A surface that mixes acidic side chains, nonpolar groups and glycine-rich loops poses an awkward chemical problem, because a binder must pair with exposed backbone and cover nonpolar patches without stranding a charge. The site studied here, on a PTS EIIA type-4 domain-containing protein from the Terrabacteria group, was of this kind, and the binder was an antibody Fv. All structures were computer models, and every effect on binding was predicted from them rather than measured.

The target sequence was: MSQVLIATHSTLAEGFASAIRFFKADADNVHFLNGYVATTEFERELREALEALPAGGPVVVCTDIPGGSVNQVAMRLAGEYGFLLVSGINMPLLLELAFEDDPTYETLAQTVASARAQLMLPLADIPAPEEPSAEEEGDEDEEEL

The starting Fv was: VH: QVQLQESGPGLVAPSQSLSITCTVSGFSLSLHHMNWVRQPPGKGLEWLGMIDIKGTTSYNSALKSRLSISKDNSKSQVFLKMNSLHTDDTARYYCARLRLNHLAYWGQGTTLTVSS VL: DIVLTQSPASLSASVGETVTITCRASGNISDVLAWYQQKQGKSPQLLVYYAFLLADGVPSRFSGSGSGTQYSLKINSLQPDDFGSYYCQHAKDGILTFGGGTKLEIK

Predicted structure:
């Protein structure tokens, strides 16, 4: 089983973990670290959280802001501990990671691409129905609303 | 200065029981998973089991019926017990600290000889 | 249950040569693989983790490679201090597994 550790500034990580468990009640592989809440010693807290993860599977660390202080610490520790690292996270990404047993950088590239596409403007990014000659009158009923 | 030191009886008769202690310093057992590994003379490494930070154990399936791992966080000690010893249990016994999925810190080991 | 098969079981080489040791897994291990060096009479020491990353203090003439089920440890420009035994190791679901080892001897 893979382990997913969400690490953020403030309690955002806990919020993400809570939301994931709403959709996957048995998400025991999802962990969180609320950075800069209990202490200012984020690197020590991240080391302790990593050491506490269940053994026997790939580890993916997910950070909030690319290049932010949490992400910078995680980048250094990835070289020391050997885990996969993703930043700029959203719910579609985290839900896919929670269900993935065998992540690699190759599979993560696909997951990130899919999740990036789901950051969208629903009212602008959903194309208007194409207007056919005679056969689009059904769609016009929705437009009268 | 992470240190791990194993201690045990050295020589034990067949059919008896073994107890080996790993004493650690420079870190807390409440924060790190601990493992036991053995190596028979001239042979490879064999993983025996692990105890996690919560005290939950996992074991090598071939040896599980004879093994028990426990710890005392306040004494900084991890214990390996093995029952029904055979001469094939003659080996060097190591404790080691896990980092994610690999053993980054090892003790020097203690030798157990099982002989009549 | 993952089984790790190392090859060769033993190997002789001269100082200055380059050698490659392999570790084959019975199933996909997702790069969760470590390499250890054990010198005669000493405890094992971590060389490589997560298939590719060098442990602190390990010379860059050591390198790990591979994917899926096939992994290798390469040692460039062998030094006298490199002779000993080498082990691969995998972890899955709280279980650790070692390969059978490769003994590297001076020719």
């Amino acid at each position: 089983m893979s382990q997913v550790l969400i690490a953020t500034h403030s309690t955002l990580a806990e919020g993400f973990a809570s939301a994931i468990r709403f959709f996957k009640a048995d998400a025991d592989n999802v962990h969180f670290l609320n950075g800069y809440v209990a202490t200012t010693e984020f690197e020590r807290e991240l080391r302790e959280a990593l050491e506490a993860l269940p053994a026997g599977g790939p580890v993916v660390v997910c950070t909030d802001i690319p290049g932010g202080s949490v992400n910078q610490v995680a980048m250094r520790l990835a070289g020391e501990y050997g885990f996969l690292l993703v930043s700029g996270i959203n719910m579609p990404l985290l839900l896919e990671l929670a269900f993935e047993d065998d992540p690699t950088y190759e599979t993560l590239a696909q997951t990130v691409a899919s999740a990036r596409a789901q950051l969208m403007l629903p009212l602008a990014d959903i194309p208007a129905p194409e207007e056919p000659s005679a056969e689009e009158e059904g769609d016009e009923d929705e437009e009268e609303l | 200065q992470v240190q791990l030191q194993e201690s045990g009886p050295g020589l034990v008769a067949p059919s008896q029981s073994l107890s080996i202690t790993c004493t650690v310093s420079g870190f807390s057992l409440s924060l790190h998973h601990m493992n036991w590994v053995r190596q028979p003379p001239g042979k490879g490494l064999e993983w025996l089991g692990m105890i996690d930070i919560k005290g939950t154990t996992s074991y090598n399936s071939a040896l599980k019926s004879r093994l028990s791992i426990s710890k005392d966080n306040s004494k900084s000690q991890v214990f390996l017990k093995m029952n029904s010893l055979h001469t094939d249990d003659t080996a060097r016994y190591y404790c080691a600290r896990l980092r994610l999925n690999h053993l980054a810190y090892w003790g020097q080991g203690t030798t157990l000889t099982v002989s009549s | 249950d993952i089984v790790l098969t190392q090859s060769p079981a033993s190997l002789s080489a001269s100082v200055g040569e380059t050698v490659t040791i392999t570790c084959r897994a019975s199933g996909n291990i997702s790069d969760v693989l470590a390499w250890y060096q054990q010198k005669q009479g000493k405890s094992p020491q971590l060389l490589v983790y997560y298939a590719f990353l060098l442990a602190d203090g390990v010379p860059s003439r050591f390198s790990g490679s591979g994917s899926g089920t096939q992994y290798s440890l390469k040692i460039n420009s062998l030094q006298p201090d490199d002779f000993g035994s080498y082990y691969c190791q995998h972890a899955k679901d709280g279980i650790l597994t070692f390969g059978g080892g490769t003994k590297l001897e001076i020719k």

Numbering ran sequentially along each chain. Binder residues are marked VH or VL, and unmarked residues belong to the target. At the outset, VH L100 lay against L50, V59, Y81 and F83, while VH N101 hydrogen-bonded to the backbone of G56 and G57. Each mutant was compared with the reference, the best design up to that point.

Carrying VL D93→N, the binder was predicted to be severely impaired relative to the starting design. The CDR-L3 aspartate had hydrogen-bonded to the backbone of M1, and its main chain had paired with that of G56. The amide removed a charge with little change in shape, yet the mutant could not be placed reliably on the target, and the swap was dropped.

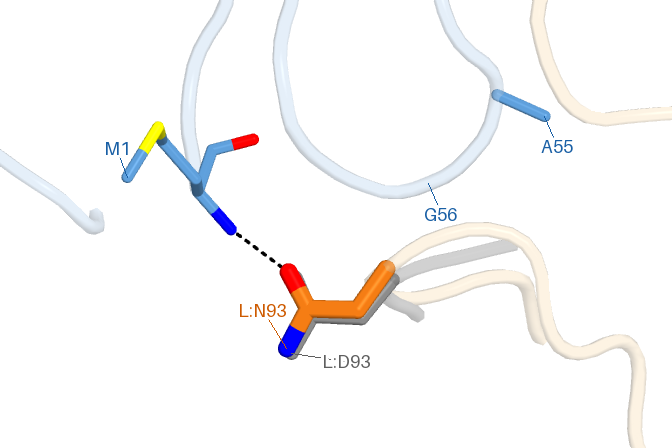
VL D93→N is shown beside M1, A55 and G56, with the old side chain gray, the new one orange and target residues blue. Dashes in these pictures mark polar contacts in a single prediction; the discussion ignores those that don't recur across predictions.

After VL G94→Q, the binder likely bound far more tightly, and this mutant became the reference. Glutamine kept the glycine's backbone-to-backbone hydrogen bond with A55, while VH L98 eased away from that residue. No new contact explained the gain, although replacing a flexible glycine may have steadied CDR-L3.

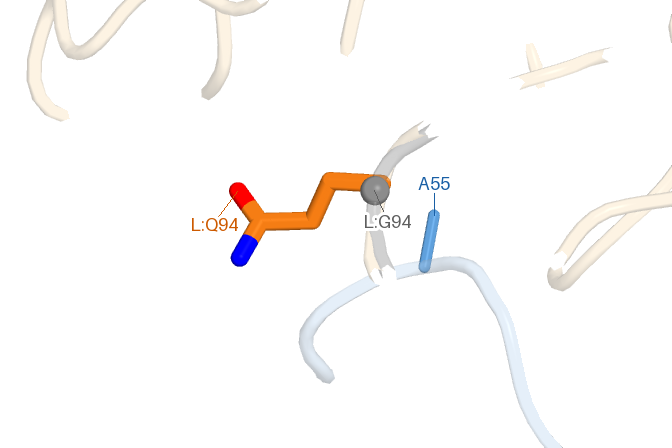
VL G94→Q is shown with target residue A55.

After VH I53→K, the computed affinity was much lower. The CDR-H2 isoleucine had rested on A52, and with lysine no dependable binding geometry emerged. A long, charged side chain was presumably a poor partner for the alanine methyl group.

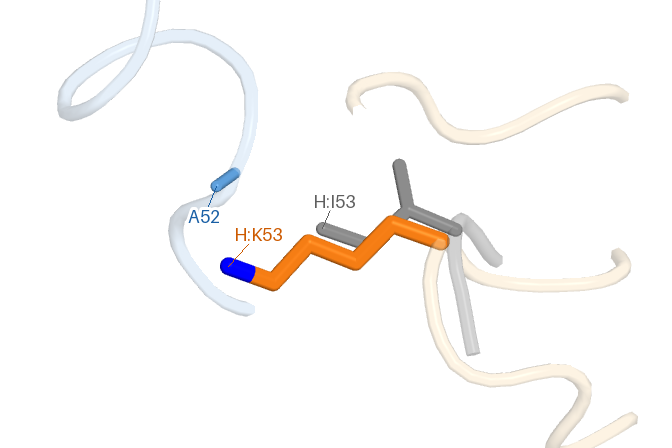
VH I53→K is shown with target residue A52.

The predicted outcome for VH R99→E, VH H102→R, VL Y49→E and VL D93→Y together was a heavy loss, and the modelled arrangement was uncertain. VH R99 had formed salt bridges with E51 and E80, and VL Y49 had covered E80, Y81 and G82 while hydrogen-bonding to the backbone of G79 and E80. Two new carboxylates near this acidic patch could have been repelled. However, the mutant also altered the light touch of VH H102 on Y81 and the bonding residue at VL 93, so no single swap could be blamed.

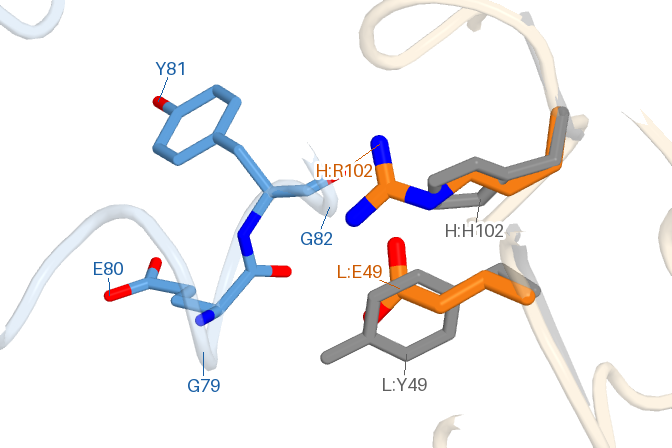
VL Y49→E and VH H102→R are laid onto the reference pose beside G79, E80, Y81 and G82.

As for VH R99→G, the binder ended up binding about as well as before in the model, and the reference was retained. Glycine gave up both salt bridges and only grazed E80 and Y81, while VH H33 and VH I53 lost their hold on A52. In apparent compensation, VH R97 paired with E80 and VH L100 reached L53. VH R97 also came near the like-charged R47, as VH R99 had done.

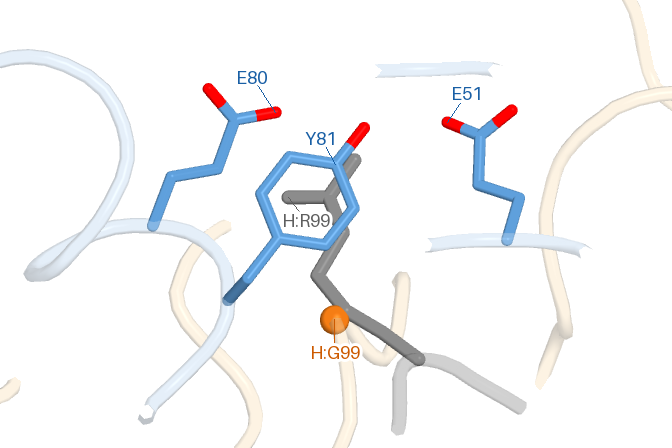
VH R99→G is shown with E51, E80 and Y81.

With VH R99→Y in place, the target was predicted to be engaged far worse than by the reference, and no trustworthy complex was obtained. Lost salt bridges were an insufficient explanation, since glycine had been tolerated. More plausibly, the space beside E51, E80 and Y81 admitted a flexible side chain, or none, but not a rigid ring.

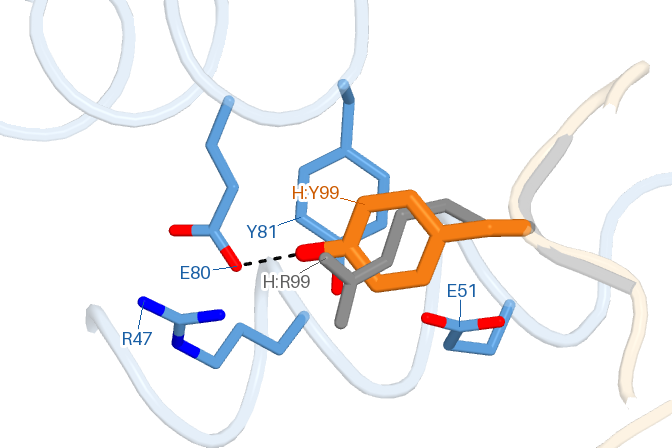
VH R99→Y is shown with R47, E51, E80 and Y81.

Carrying VL Y50→F, the binder was impaired in predicted binding. The CDR-L2 tyrosine had lain against G82 and L84, and phenylalanine kept both contacts while adding F83 and Y105. The contacts therefore did not explain the loss, although the comparison favored keeping the hydroxyl.

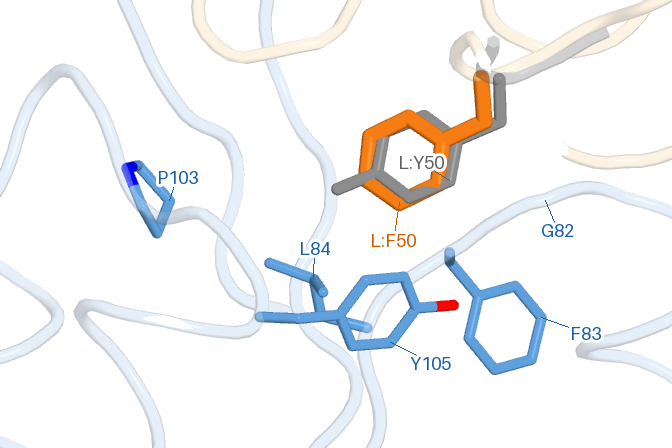
VL Y50→F is shown with G82, F83, L84, P103 and Y105.

After VH L98→N, VH N101→L, VL V32→T and VL K92→R, the binder likely bound much more loosely, and its position on the target was unresolved. Leucine could not reproduce the side-chain hydrogen bonding of an asparagine at G56 and G57, and threonine put a hydroxyl where VL V32 had met the nonpolar ring of P58. Either change might have been costly, but neither was separated from the swaps at VH L98 and VL K92, which had only skimmed the target.

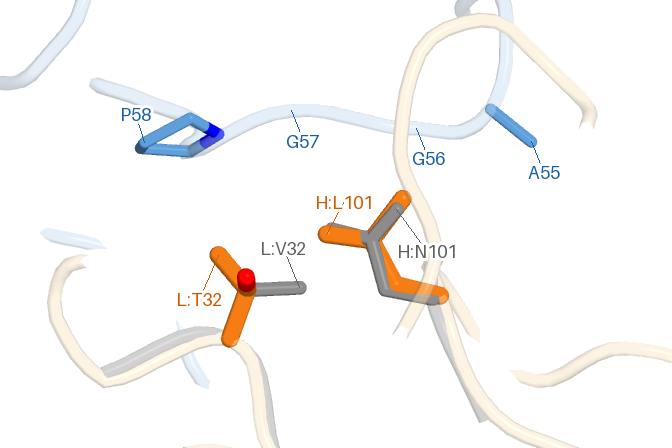
VH N101→L and VL V32→T are laid onto the reference pose beside A55, G56, G57 and P58.

After VL D93→I, the predicted affinity was far lower, with no well-defined complex. Isoleucine has no polar side-chain group to offer the backbone of M1, and its branching may also have disturbed the main-chain pairing with G56.

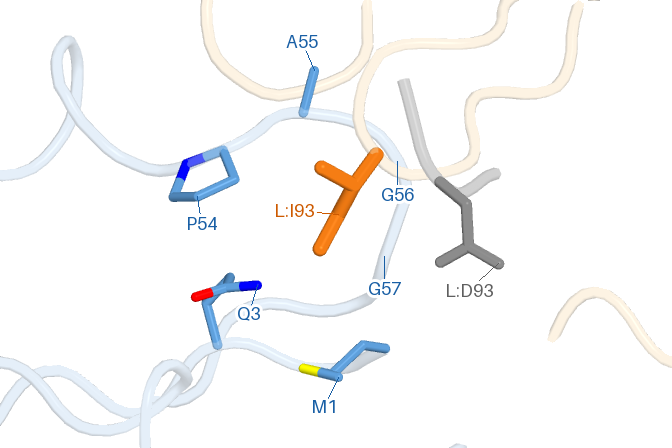
VL D93→I is laid onto the reference pose near M1, A55 and G56.

The computed outcome for VH L98→F was a large loss. The leucine had made only marginal contact with E51 and A55, yet the mutant could not be positioned with confidence. The larger ring may have crowded CDR-H3, which also carried VH L100 and VH N101.

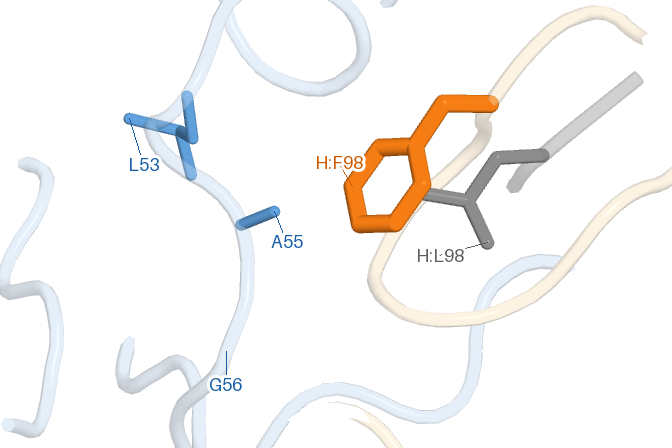
VH L98→F is shown with L53, A55 and G56.

As for VH L98→S, the binder ended up binding far worse by prediction, again without a credible placement. Since both a larger and a smaller residue had fared badly, the leucine probably supported the shape of the loop, a role that its sparse target contacts did not reveal.

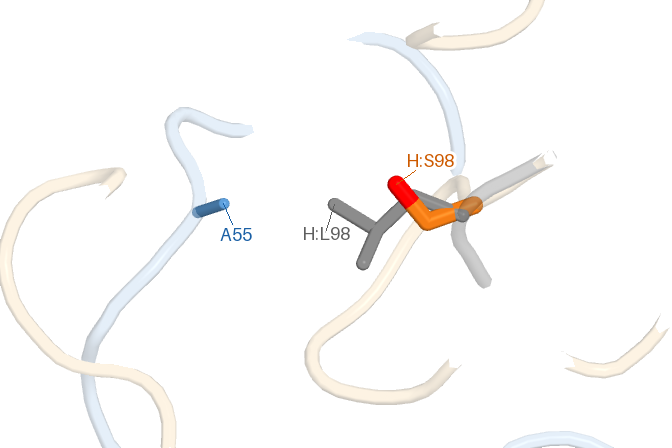
VH L98→S is laid onto the reference pose beside A55.

With VL D93→N in place, now alongside VL Q94, the target was predicted to be engaged better than by the reference, and the swap was carried forward. Asparagine preserved the hydrogen bonds to M1 and G56, so the contacts did not account for the gain. The same swap had been strongly unfavorable beside VL G94, which suggested that its effect depended on how the neighboring residue shaped the loop.

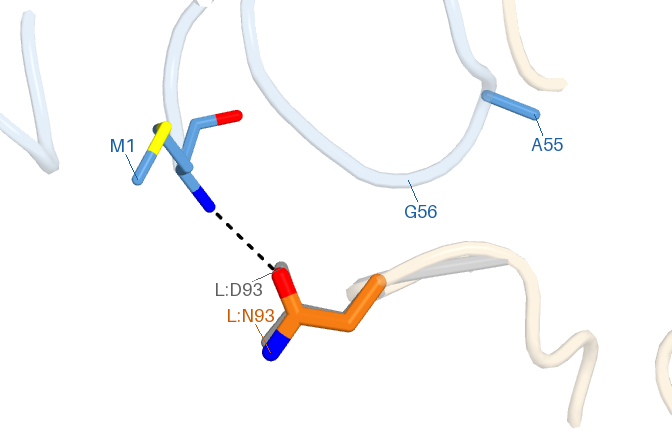
VL D93→N is shown with M1, A55 and G56.

Carrying VH H102→Y, VL I29→V, VL L53→F and the reversion VL N93→D, the binder was improved in predicted binding and became the reference. VL F53 settled against G79, which the leucine had merely brushed, and a flat ring is well suited to lying over a glycine. VH Y102 touched Y81 and G82 only lightly, VL V29 made no persistent target contact, and VL D93 kept the bonds to M1 and G56. Meanwhile, VH R99 exchanged its salt bridges and its proximity to R47 for a hydrogen bond to the backbone of E80. The gain could be assigned only to the combination.

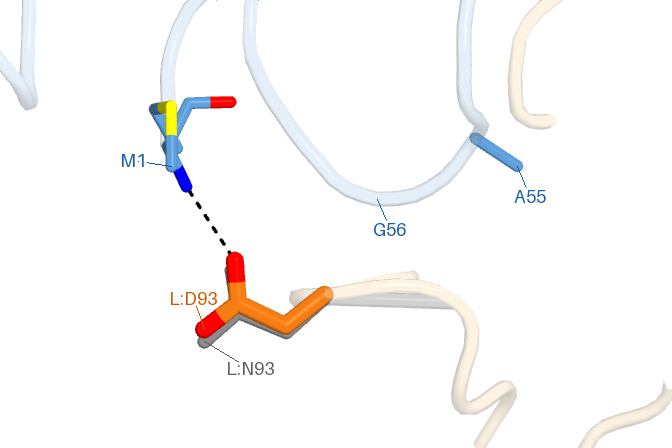
VL N93→D is shown with M1, A55 and G56.

After VH L31→S, VH I53→T, VH Y102→R and VL Q94→G, the binder likely bound far more weakly. Serine gave up the leucine's packing on E48, threonine still met A52, and glycine still paired with A55. VH R102 gained hydrogen bonds to the backbone of E80 and Y81, and VH R99 recovered its salt bridges in place of its backbone bond. However, VH H32 lost its hydrogen bond to E51, and VL Y49 slipped off G82. Undoing the favorable glutamine was a plausible cause of the decline, although this mutant did not isolate it.

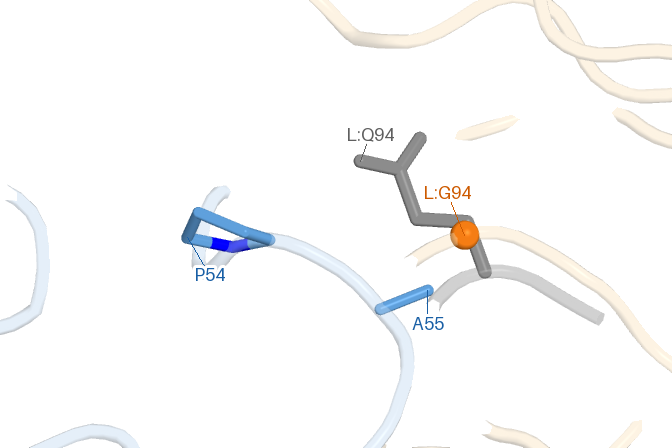
VL Q94→G is shown with P54 and A55.

After VL D31→V, the modelled affinity was much lower. The CDR-L1 aspartate had only just reached T104, and valine made no lasting contact. VL V32 gained contact with G57, but VL F53 left G79, suggesting that this peripheral residue helped to position the neighboring loops.

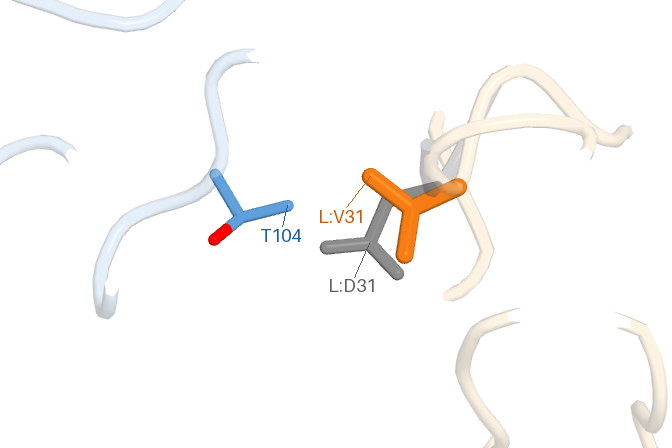
VL D31→V is shown with target residue T104.

The best design overall thus differed from the start by VH H102→Y, VL I29→V, VL L53→F and VL G94→Q. It had a confidently modelled interface and was predicted to bind far better than the starting Fv.

Its sequence was: VH: QVQLQESGPGLVAPSQSLSITCTVSGFSLSLHHMNWVRQPPGKGLEWLGMIDIKGTTSYNSALKSRLSISKDNSKSQVFLKMNSLHTDDTARYYCARLRLNYLAYWGQGTTLTVSS VL: DIVLTQSPASLSASVGETVTITCRASGNVSDVLAWYQQKQGKSPQLLVYYAFFLADGVPSRFSGSGSGTQYSLKINSLQPDDFGSYYCQHAKDQILTFGGGTKLEIK

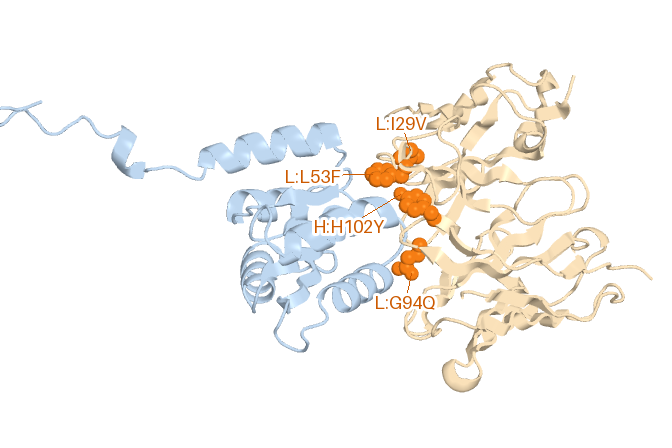
The final complex is shown with the target pale blue, the binder pale orange and the side chains that differ from the start as orange spheres.

Taken together, the predictions favored a binder that combined nonpolar packing with hydrogen bonds to the target backbone. VH L100 covered L50, V59, Y81 and F83, VH I53 met A52, and the aromatic VL Y49, VL Y50 and VL F53 lay along the stretch from G79 to L84. Polar groups came from VH H32 and VH H33 around E51 and from VH N101 at G56 and G57, although these residues, like VH L100, were never varied alone. CDR-L3 did best with glutamine at VL 94 and, beside it, aspartate or asparagine at VL 93.

Salt bridges from VH R99 appeared dispensable, whereas VH L98 and VL D31 were worth keeping despite their slight contacts. The predictions argued against lysine at VH 53, tyrosine at VH 99, isoleucine at VL 93 and loss of the hydroxyl at VL 50, and, less directly, against new acids near E80.